Scientist: The surface this minibinder covers on its target, a DUF306 domain-containing protein from Pseudomonadota, is an exposed strand, the loops around it and a neighbouring helix.

The target's sequence is: MAAAPDPAVLGAWRIEQARSEPLLDRSAARVDFGPDGQLAGNGSCNTLRGRYTLSGNTLKIGPIVTTRMACATPTMEQEDRVLTALERAATARVPPHGFLTLADADGAVLLRASRIGAKP

The 65-residue starting binder is: LPRIDEVVLFRSRRTGAYIFDFKQRGRVLLTIRLPERFASEVARTFRRLARRFPGARMVALRYGR

The two are predicted to dock like this:
């Protein structure tokens, strides 16, 4: 019996830090967790799309499709951190007053994000 | 989709992910990243892509740059 996705994870999130490093000001980096298991967003320079499942706090992100535009070197390095975080993510949590937190299988924090707009 | 003339499959040394780069005249236009846990699906995916892009050159490398 599969558990429904945690409603708190749904919706759009501005990525604030990846691998413990804050993202550059006015970064385009964001992810949107759709209700039908669709993942969409931007890694900082390139768009990304994929699918995900969430059972309790266990997050599994499937194949990620990206465009391959070139941006300034710091933006591309930041994008690599965001994409690596998504590839390694194993858990997702949203505490009542906090950021979306993605962590790896060992519990190490990979990415933190703040909600964009109203909670779905 | 863009007219793709080459698909390159390689494994990322950094994350272990399986990378499919879709190229047009030497330029990578789009990338698909399969997390390492999808290792058993890689061959089927490569064959499906070969059928999807029948004129494209299909290249498999052990690891990318």
């Amino acid at each position: 019996m599969a558990a429904a996705p945690d409603p708190a994870v749904l919706g759009a999130w501005r990525i604030e830090q990846a691998r413990s490093e804050p993202l550059l000001d006015r970064s385009a980096a964001r992810v949107d967790f759709g209700p039908d298991g669709q993942l969409a967003g931007n890694g900082s320079c390139n768009t990304l799309r994929g699918r995900y499942t969430l059972s309790g706090n266990t997050l599994k992100i499937g194949p990620i499709v990206t465009t391959r535009m070139a941006c300034a070197t710091p933006t591309m390095e930041q994008e690599d951190r965001v994409l690596t975080a998504l590839e390694r993510a194993a858990t997702a949590r949203v505490p009542p007053h906090g950021f979306l937190t993605l962590a790896d299988a060992d519990g190490a924090v990979l990415l933190r994000a703040s909600r964009i707009g109203a909670k779905p | 989709l863009p007219r793709i003339d080459e698909v390159v499959l390689f494994r990322s040394r950094r994350t272990g992910a399986y990378i499919f780069d879709f190229k047009q005249r030497g330029r990578v236009l789009l990338t698909i990243r399969l997390p390492e846990r999808f290792a058993s699906e890689v061959a089927r995916t490569f064959r499906r892509l070969a059928r999807r892009f029948p004129g494209a050159r299909m290249v498999a490398l052990r690891y990318g740059r």

How do they fit together?

Colleague: The binder's third strand pairs with the target's backbone at Ile64, Thr66 and Arg68, while its second strand and a nearby loop face the target helix bearing Asp80, Thr84 and Glu87. All structures and binding effects here are computed estimates that experiments would have to confirm. Each step makes a replacement in the reference, meaning the best design so far, and is compared with it.

Scientist: What does A17R do, in the binder's second strand?

Colleague: It scores below the start, which remains the reference. Ala17 rests against the target's Glu87, and with arginine the binder cannot be placed reliably. A nearby acid might seem to invite a positive charge, but there is probably too little room for so long a side chain.

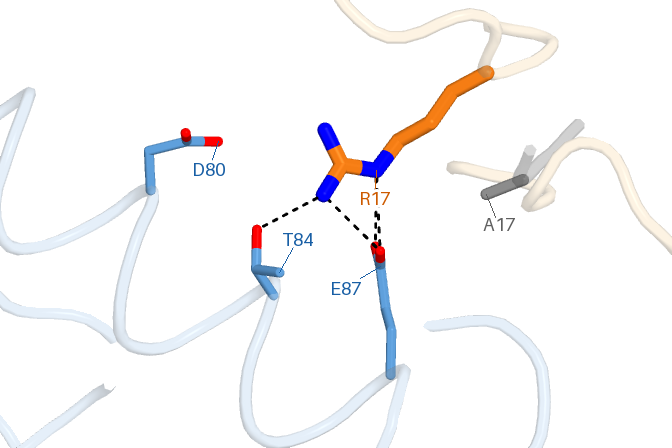
A17R beside target Asp80, Thr84 and Glu87, with the old side chain gray, the new one orange and target residues blue. These views use one predicted model apiece and draw its polar contacts as dashes; only those that persist from model to model count as bonds in the text.

Scientist: And L34M, in the third strand?

Colleague: It is predicted to bind better and becomes the reference. Like leucine, Met34 lies against the target's Pro63. Around it, binder Arg14 gains a hydrogen bond to target Thr84, and binder Arg37 gains one to the backbone of target Glu87. Binder Pro35 shifts from target Gly62 to Glu87, while binder Thr15 loses its hydrogen bond to Glu87. The flexible, unbranched methionine may let the interface settle differently.

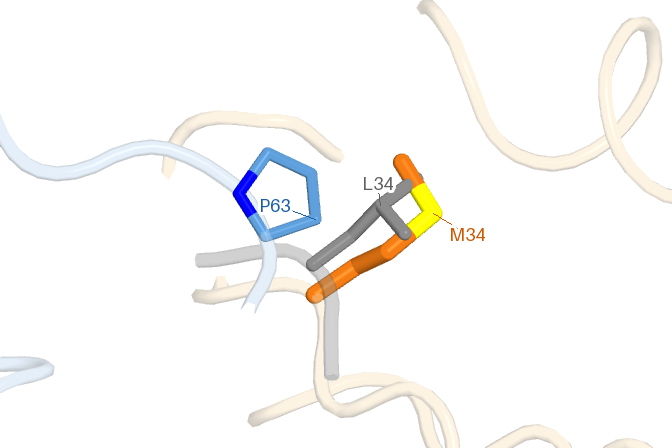
L34M next to the target's Pro63.

Scientist: How does the loop replacement R14H fare?

Colleague: By the score it is inferior, so arginine stays. Arg14 has a salt bridge to target Asp80 and a hydrogen bond to Thr84, though it sits near the target's positive Arg19. Histidine only grazes Asp80. Being shorter and mostly neutral, it presumably cannot replace the charge pairing.

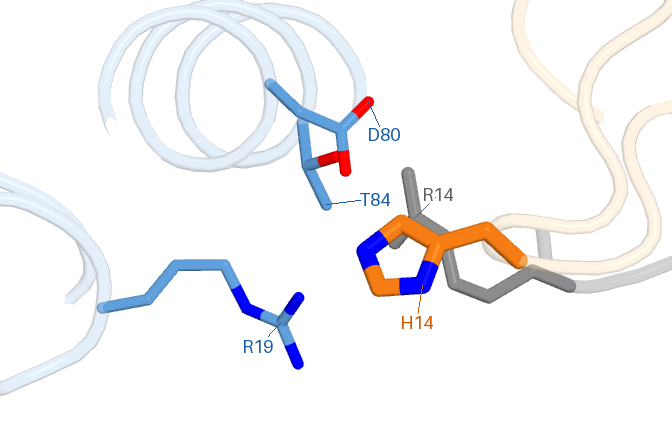
R14H with target Arg19, Asp80 and Thr84.

Scientist: What about I32V, in the pairing strand?

Colleague: It scores level with the reference and is not kept. Ile32 only brushes target Pro63, Ile64 and Val65, whereas valine settles against Val65. Binder Thr15 regains its hydrogen bond to target Glu87, binder Arg37 loses its own, and binder Pro35 returns to target Gly62. Both branched side chains suit a strand, and the small shifts seem to cancel.

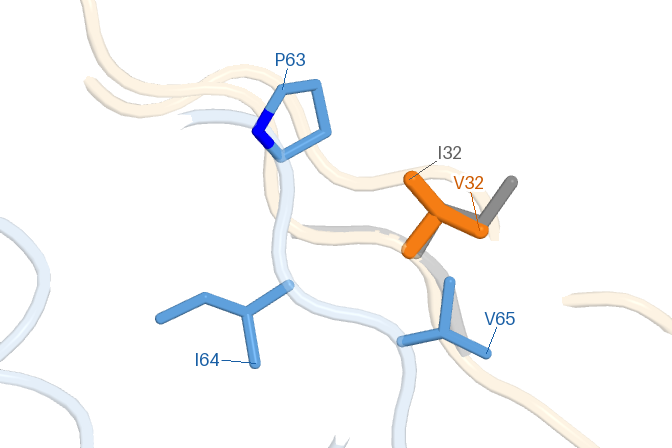
I32V alongside target Pro63, Ile64 and Val65.

Scientist: And I32F at the same position?

Colleague: That is predicted to bind worse, so Ile32 remains. The ring lies against target Pro63 and Val65, which isoleucine hardly reached, and binder Leu30 moves from Val65 to the target's Thr67. The extra bulk may disturb its neighbours, although the contacts alone do not explain the loss.

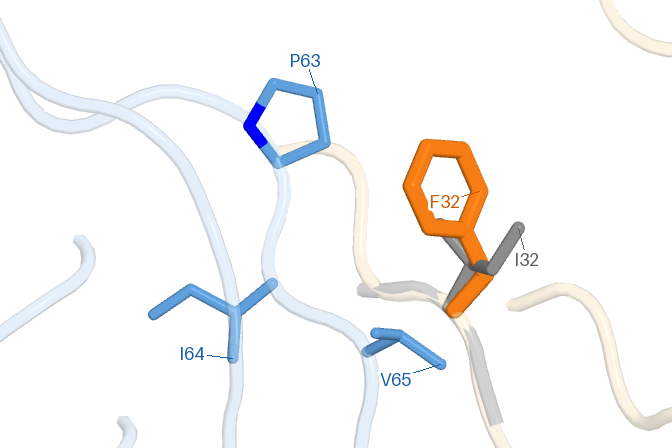
I32F alongside target Pro63, Ile64 and Val65.

Scientist: One residue along, what comes of R33Y?

Colleague: It scores far below the reference and is dropped. Arg33 makes a backbone hydrogen bond with target Ile64, lies along Leu83 and Glu87, and forms a salt bridge with Glu87, linking the target's strand and helix. Tyrosine yields no dependable arrangement of the complex. A rigid, neutral ring probably cannot supply arginine's reach and charge.

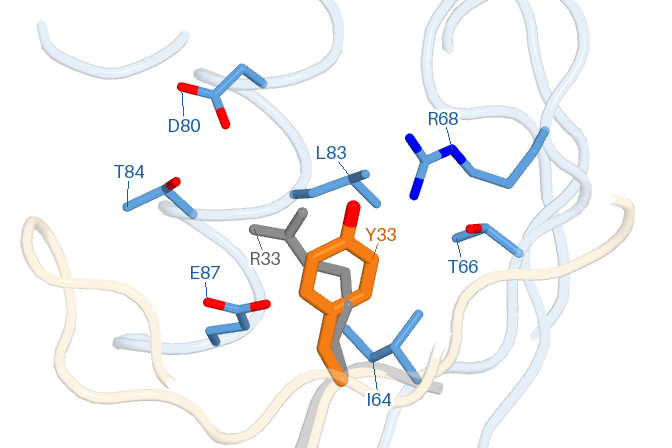
R33Y laid onto the earlier design's pose, near target Ile64, Leu83 and Glu87.

Scientist: What happens with T31W, also in that strand?

Colleague: Predicted binding is far worse, and the reference holds. Thr31 pairs with the backbone of target Thr66, and both touches and hydrogen bonds to Arg68. With tryptophan, the binder's placement becomes uncertain. The broad double ring may be too bulky to let the strands meet.

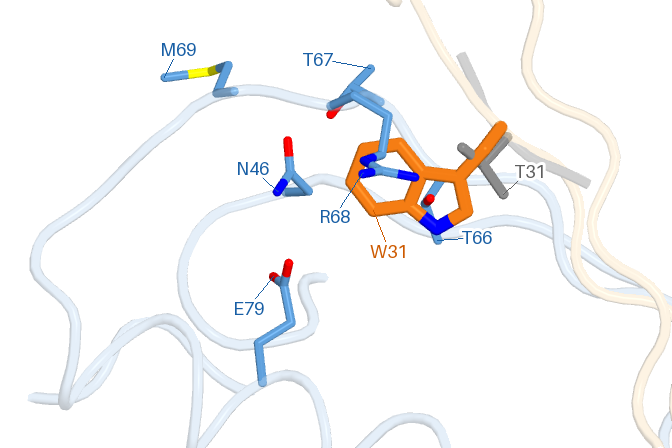
T31W laid onto the earlier design's pose, near target Thr66, Thr67 and Arg68.

Scientist: And T31Q?

Colleague: This step is superior by the score, so Gln31 joins Met34 in the reference. Glutamine keeps the backbone bond to target Thr66 and rests against Thr66 and Arg68. Threonine's hydrogen bond to Arg68 goes, as does binder Asp21's salt bridge to it. At the target helix, binder Thr15 gains a hydrogen bond to Glu87 and contact with Arg88, binder Arg14 trades its hydrogen bond to Thr84 for simple contact, and binder Pro35 leaves Glu87. A slender, flexible side chain may fit where tryptophan cannot, but no single contact clearly explains the gain.

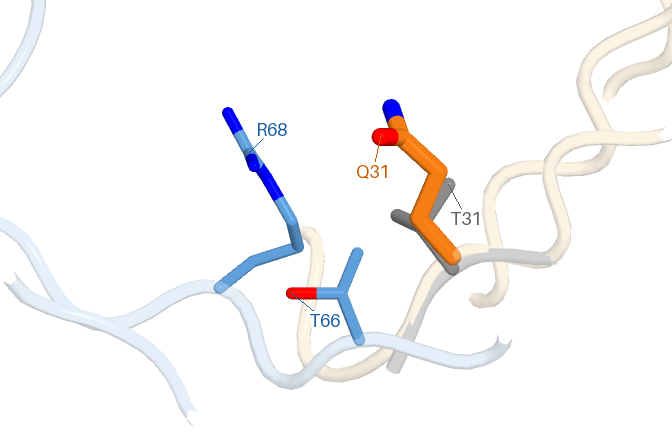
T31Q with the target's Thr66 and Arg68.

Scientist: How does R33W compare with that reference?

Colleague: It is far inferior by the score and is set aside. Where arginine paired with target Glu87 and lay against Leu83, tryptophan leaves no trustworthy model of the complex. A larger nonpolar surface apparently does not make up for the missing charged tip.

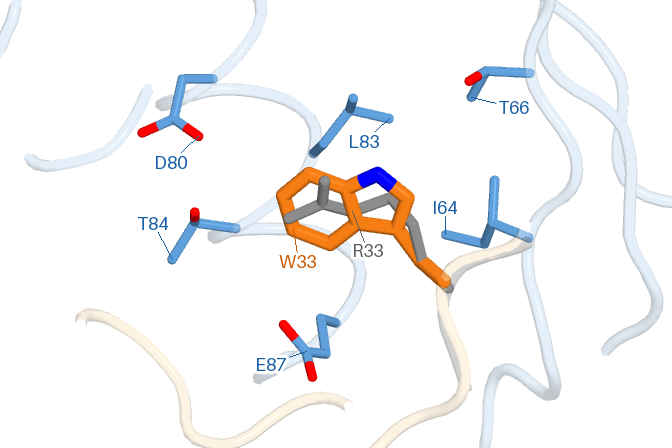
R33W among target Ile64, Leu83, Thr84 and Glu87.

Scientist: What does L30F do in the third strand?

Colleague: It scores about the same, and leucine stays. Leu30 sits against target Val65, while phenylalanine only skims the stretch from Val65 to Arg68. Binder Thr15 also picks up contact with target Glu87. The ring seems tolerated without finding a pocket to fill.

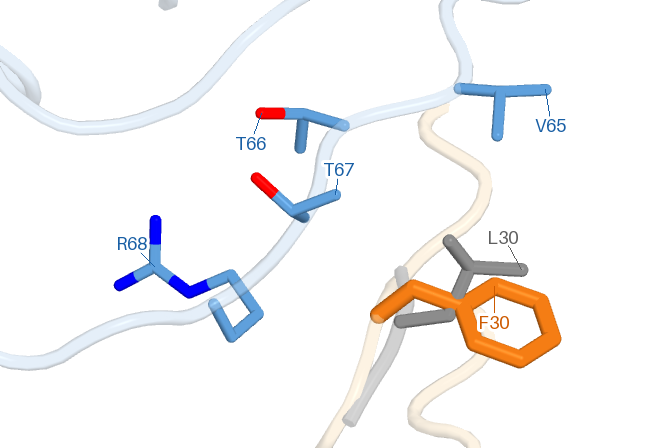
L30F beside target Val65, Thr66, Thr67 and Arg68.

Scientist: And the charge reversal R33E?

Colleague: That variant is predicted to bind far worse and is not carried forward. No reliable bound arrangement emerges. Arginine's salt bridge partner is the target's Glu87, so glutamate would probably turn an attraction into a repulsion.

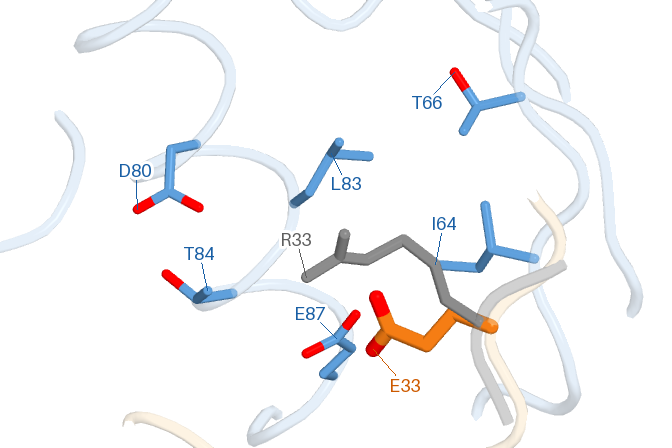
R33E laid onto the earlier design's pose, near target Asp80, Leu83 and Glu87.

Scientist: What about L29M, early in the third strand?

Colleague: The score is essentially unchanged, so Leu29 remains. Leucine's link to target Arg68 is a backbone hydrogen bond, whereas methionine makes only glancing contact with Thr67 and Arg68. That difference hardly registers, which suggests that neither side chain contributes much here.

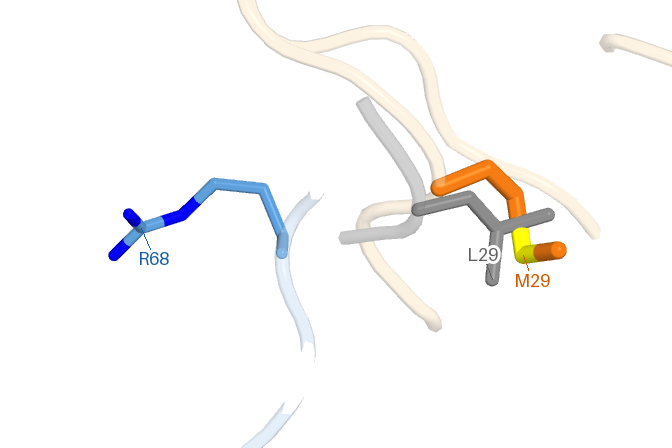
L29M near the target's Arg68.

Scientist: Back in the loop, how does R14D fare?

Colleague: It scores above the reference and takes its place. Arg14 paired with target Asp80 and touched Thr84, but lay close to the like charge of Arg19. Asp14 reverses this, forming a salt bridge with Arg19 while lying near Asp80, and binder Thr15 gains contact with target Glu87. Since histidine scored below arginine, this mixed patch may reward a full charge, with Arg19 apparently the more favorable partner.

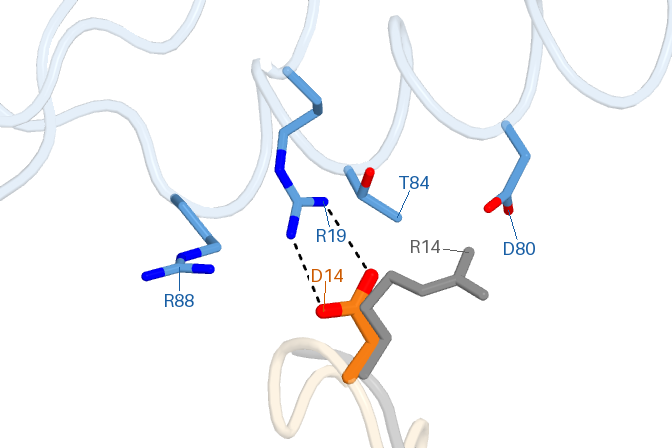
R14D with target Arg19, Asp80, Thr84 and Arg88.

Scientist: What does I4P do, near the binder's amino terminus?

Colleague: Predicted binding stays about the same, and the replacement is not kept. Neither residue has lasting contact with the target from this loop, though binder Gln31 gains contact with target Thr66. Proline restricts the backbone, which a loop away from the interface can plausibly absorb.

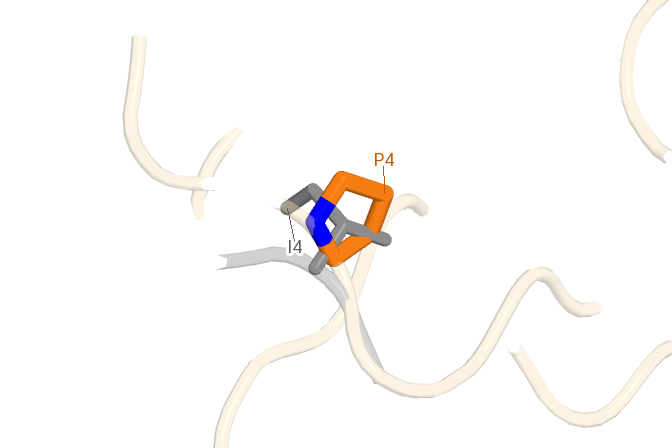
I4P, with no target residue close enough to be drawn.

Scientist: And F38S, in the loop after the third strand?

Colleague: It is inferior by the score, so Phe38 stays. The ring covers target Gly62 and Pro63, while serine keeps no steady hold on the target. Binder Arg37 also loses its hydrogen bond to the backbone of target Ile61. Binder Gln31, Ile32 and Pro35 gain contact with target Thr66, Val65 and Glu87 respectively, but that seems not to compensate. Glycine and proline offer a shallow surface that a flat ring can cover and a small polar group cannot.

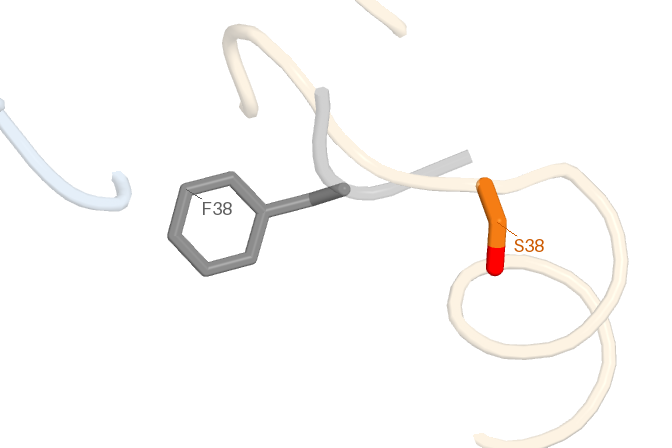
F38S, with the old binder laid onto the new pose and no target residue close enough to be drawn.

Scientist: What comes of T45D, in the binder's first helix?

Colleague: It scores on a par with the reference, which is retained. Neither threonine nor aspartate engages the target consistently, so the added charge probably has no partner there. Binder Ile32 gains contact with target Val65, without evident benefit.

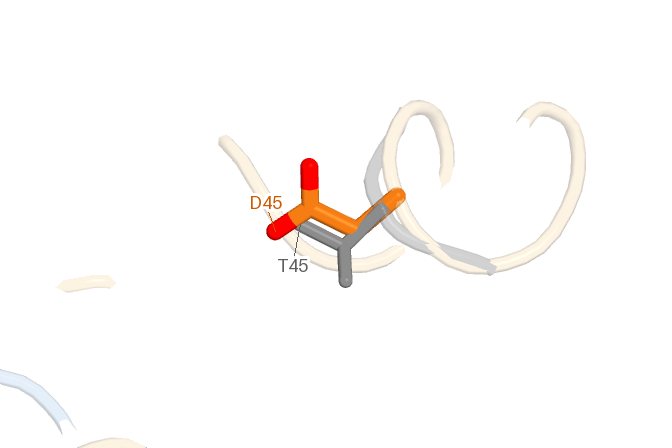
T45D, with no target residue near enough to show.

Scientist: How about R33V?

Colleague: This step scores far below the reference, and arginine is kept. The valine variant has no convincing position on the target. Valine generally suits strands, but it is uncharged and probably too short to reach target Leu83 and Glu87 as arginine does.

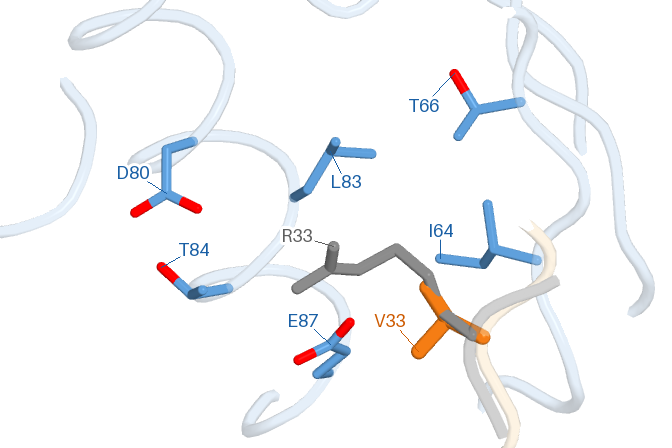
R33V laid onto the earlier design's pose, near target Ile64, Leu83 and Glu87.

Scientist: And F38Y?

Colleague: It is predicted to bind about equally well, so the reference keeps phenylalanine. Tyrosine covers the same target residues, Gly62 and Pro63. Taken with the serine result, this suggests that the ring does the work and the added hydroxyl matters little.

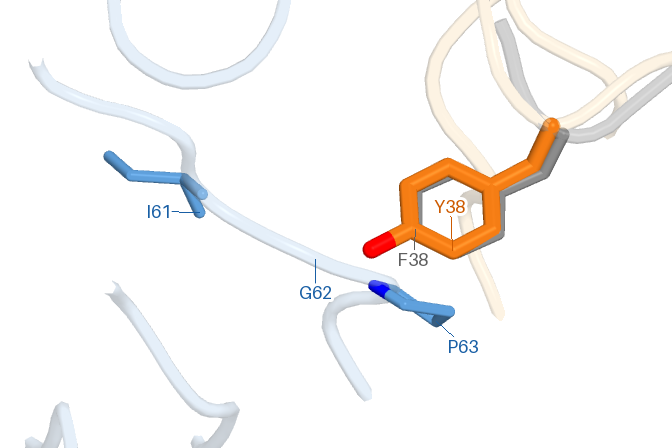
F38Y beside target Ile61, Gly62 and Pro63.

Scientist: What does R33H do?

Colleague: By the score it is far inferior, and Arg33 stays. Histidine keeps the backbone bond with target Ile64, and it touches and hydrogen bonds to Glu87. What it lacks is the salt bridge and the contact with Leu83. A hydrogen bond alone therefore seems insufficient, and a need for length together with positive charge would fit every replacement tried here.

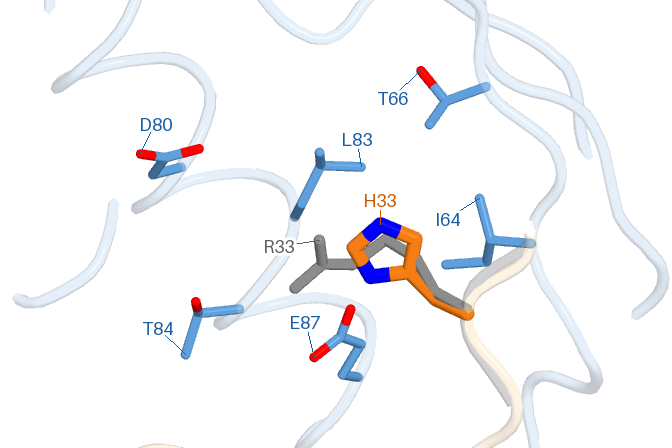
R33H among target Ile64, Leu83 and Glu87.

Scientist: Which design stands highest overall?

Colleague: The one carrying L34M, T31Q and R14D, which is predicted to bind far better than the start and has a confidently modelled interface.

Its sequence is: LPRIDEVVLFRSRDTGAYIFDFKQRGRVLLQIRMPERFASEVARTFRRLARRFPGARMVALRYGR

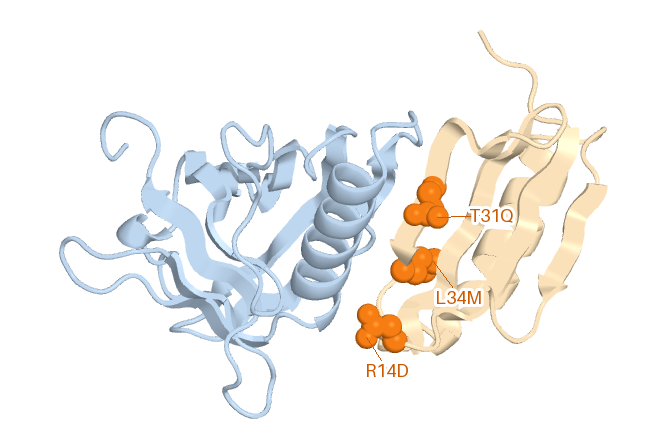
The whole final complex, with the target pale blue, the binder pale orange and the side chains that differ from the start as orange spheres.

Scientist: So what does this target want from a binder?

Colleague: The predictions favor a strand whose backbone, at binder positions 29, 31 and 33, pairs with target Arg68, Thr66 and Ile64. Along it, they favor arginine at 33 to reach target Leu83 and Glu87, a flexible polar glutamine at 31, and methionine at 34 against target Pro63. In the binder's loops, they favor aspartate at 14 facing target Arg19, and phenylalanine or tyrosine at 38 over Gly62 and Pro63. Binder Thr15 and Arg37 add hydrogen bonds, though neither is varied here.

The predictions also favor keeping binder position 17 small and position 32 modest and aliphatic, while the replacements at 4, 29, 30 and 45 make little difference. They argue against histidine at 14, arginine at 17, bulky rings at 31 or 32, losing the ring at 38 and, most consistently, giving up Arg33.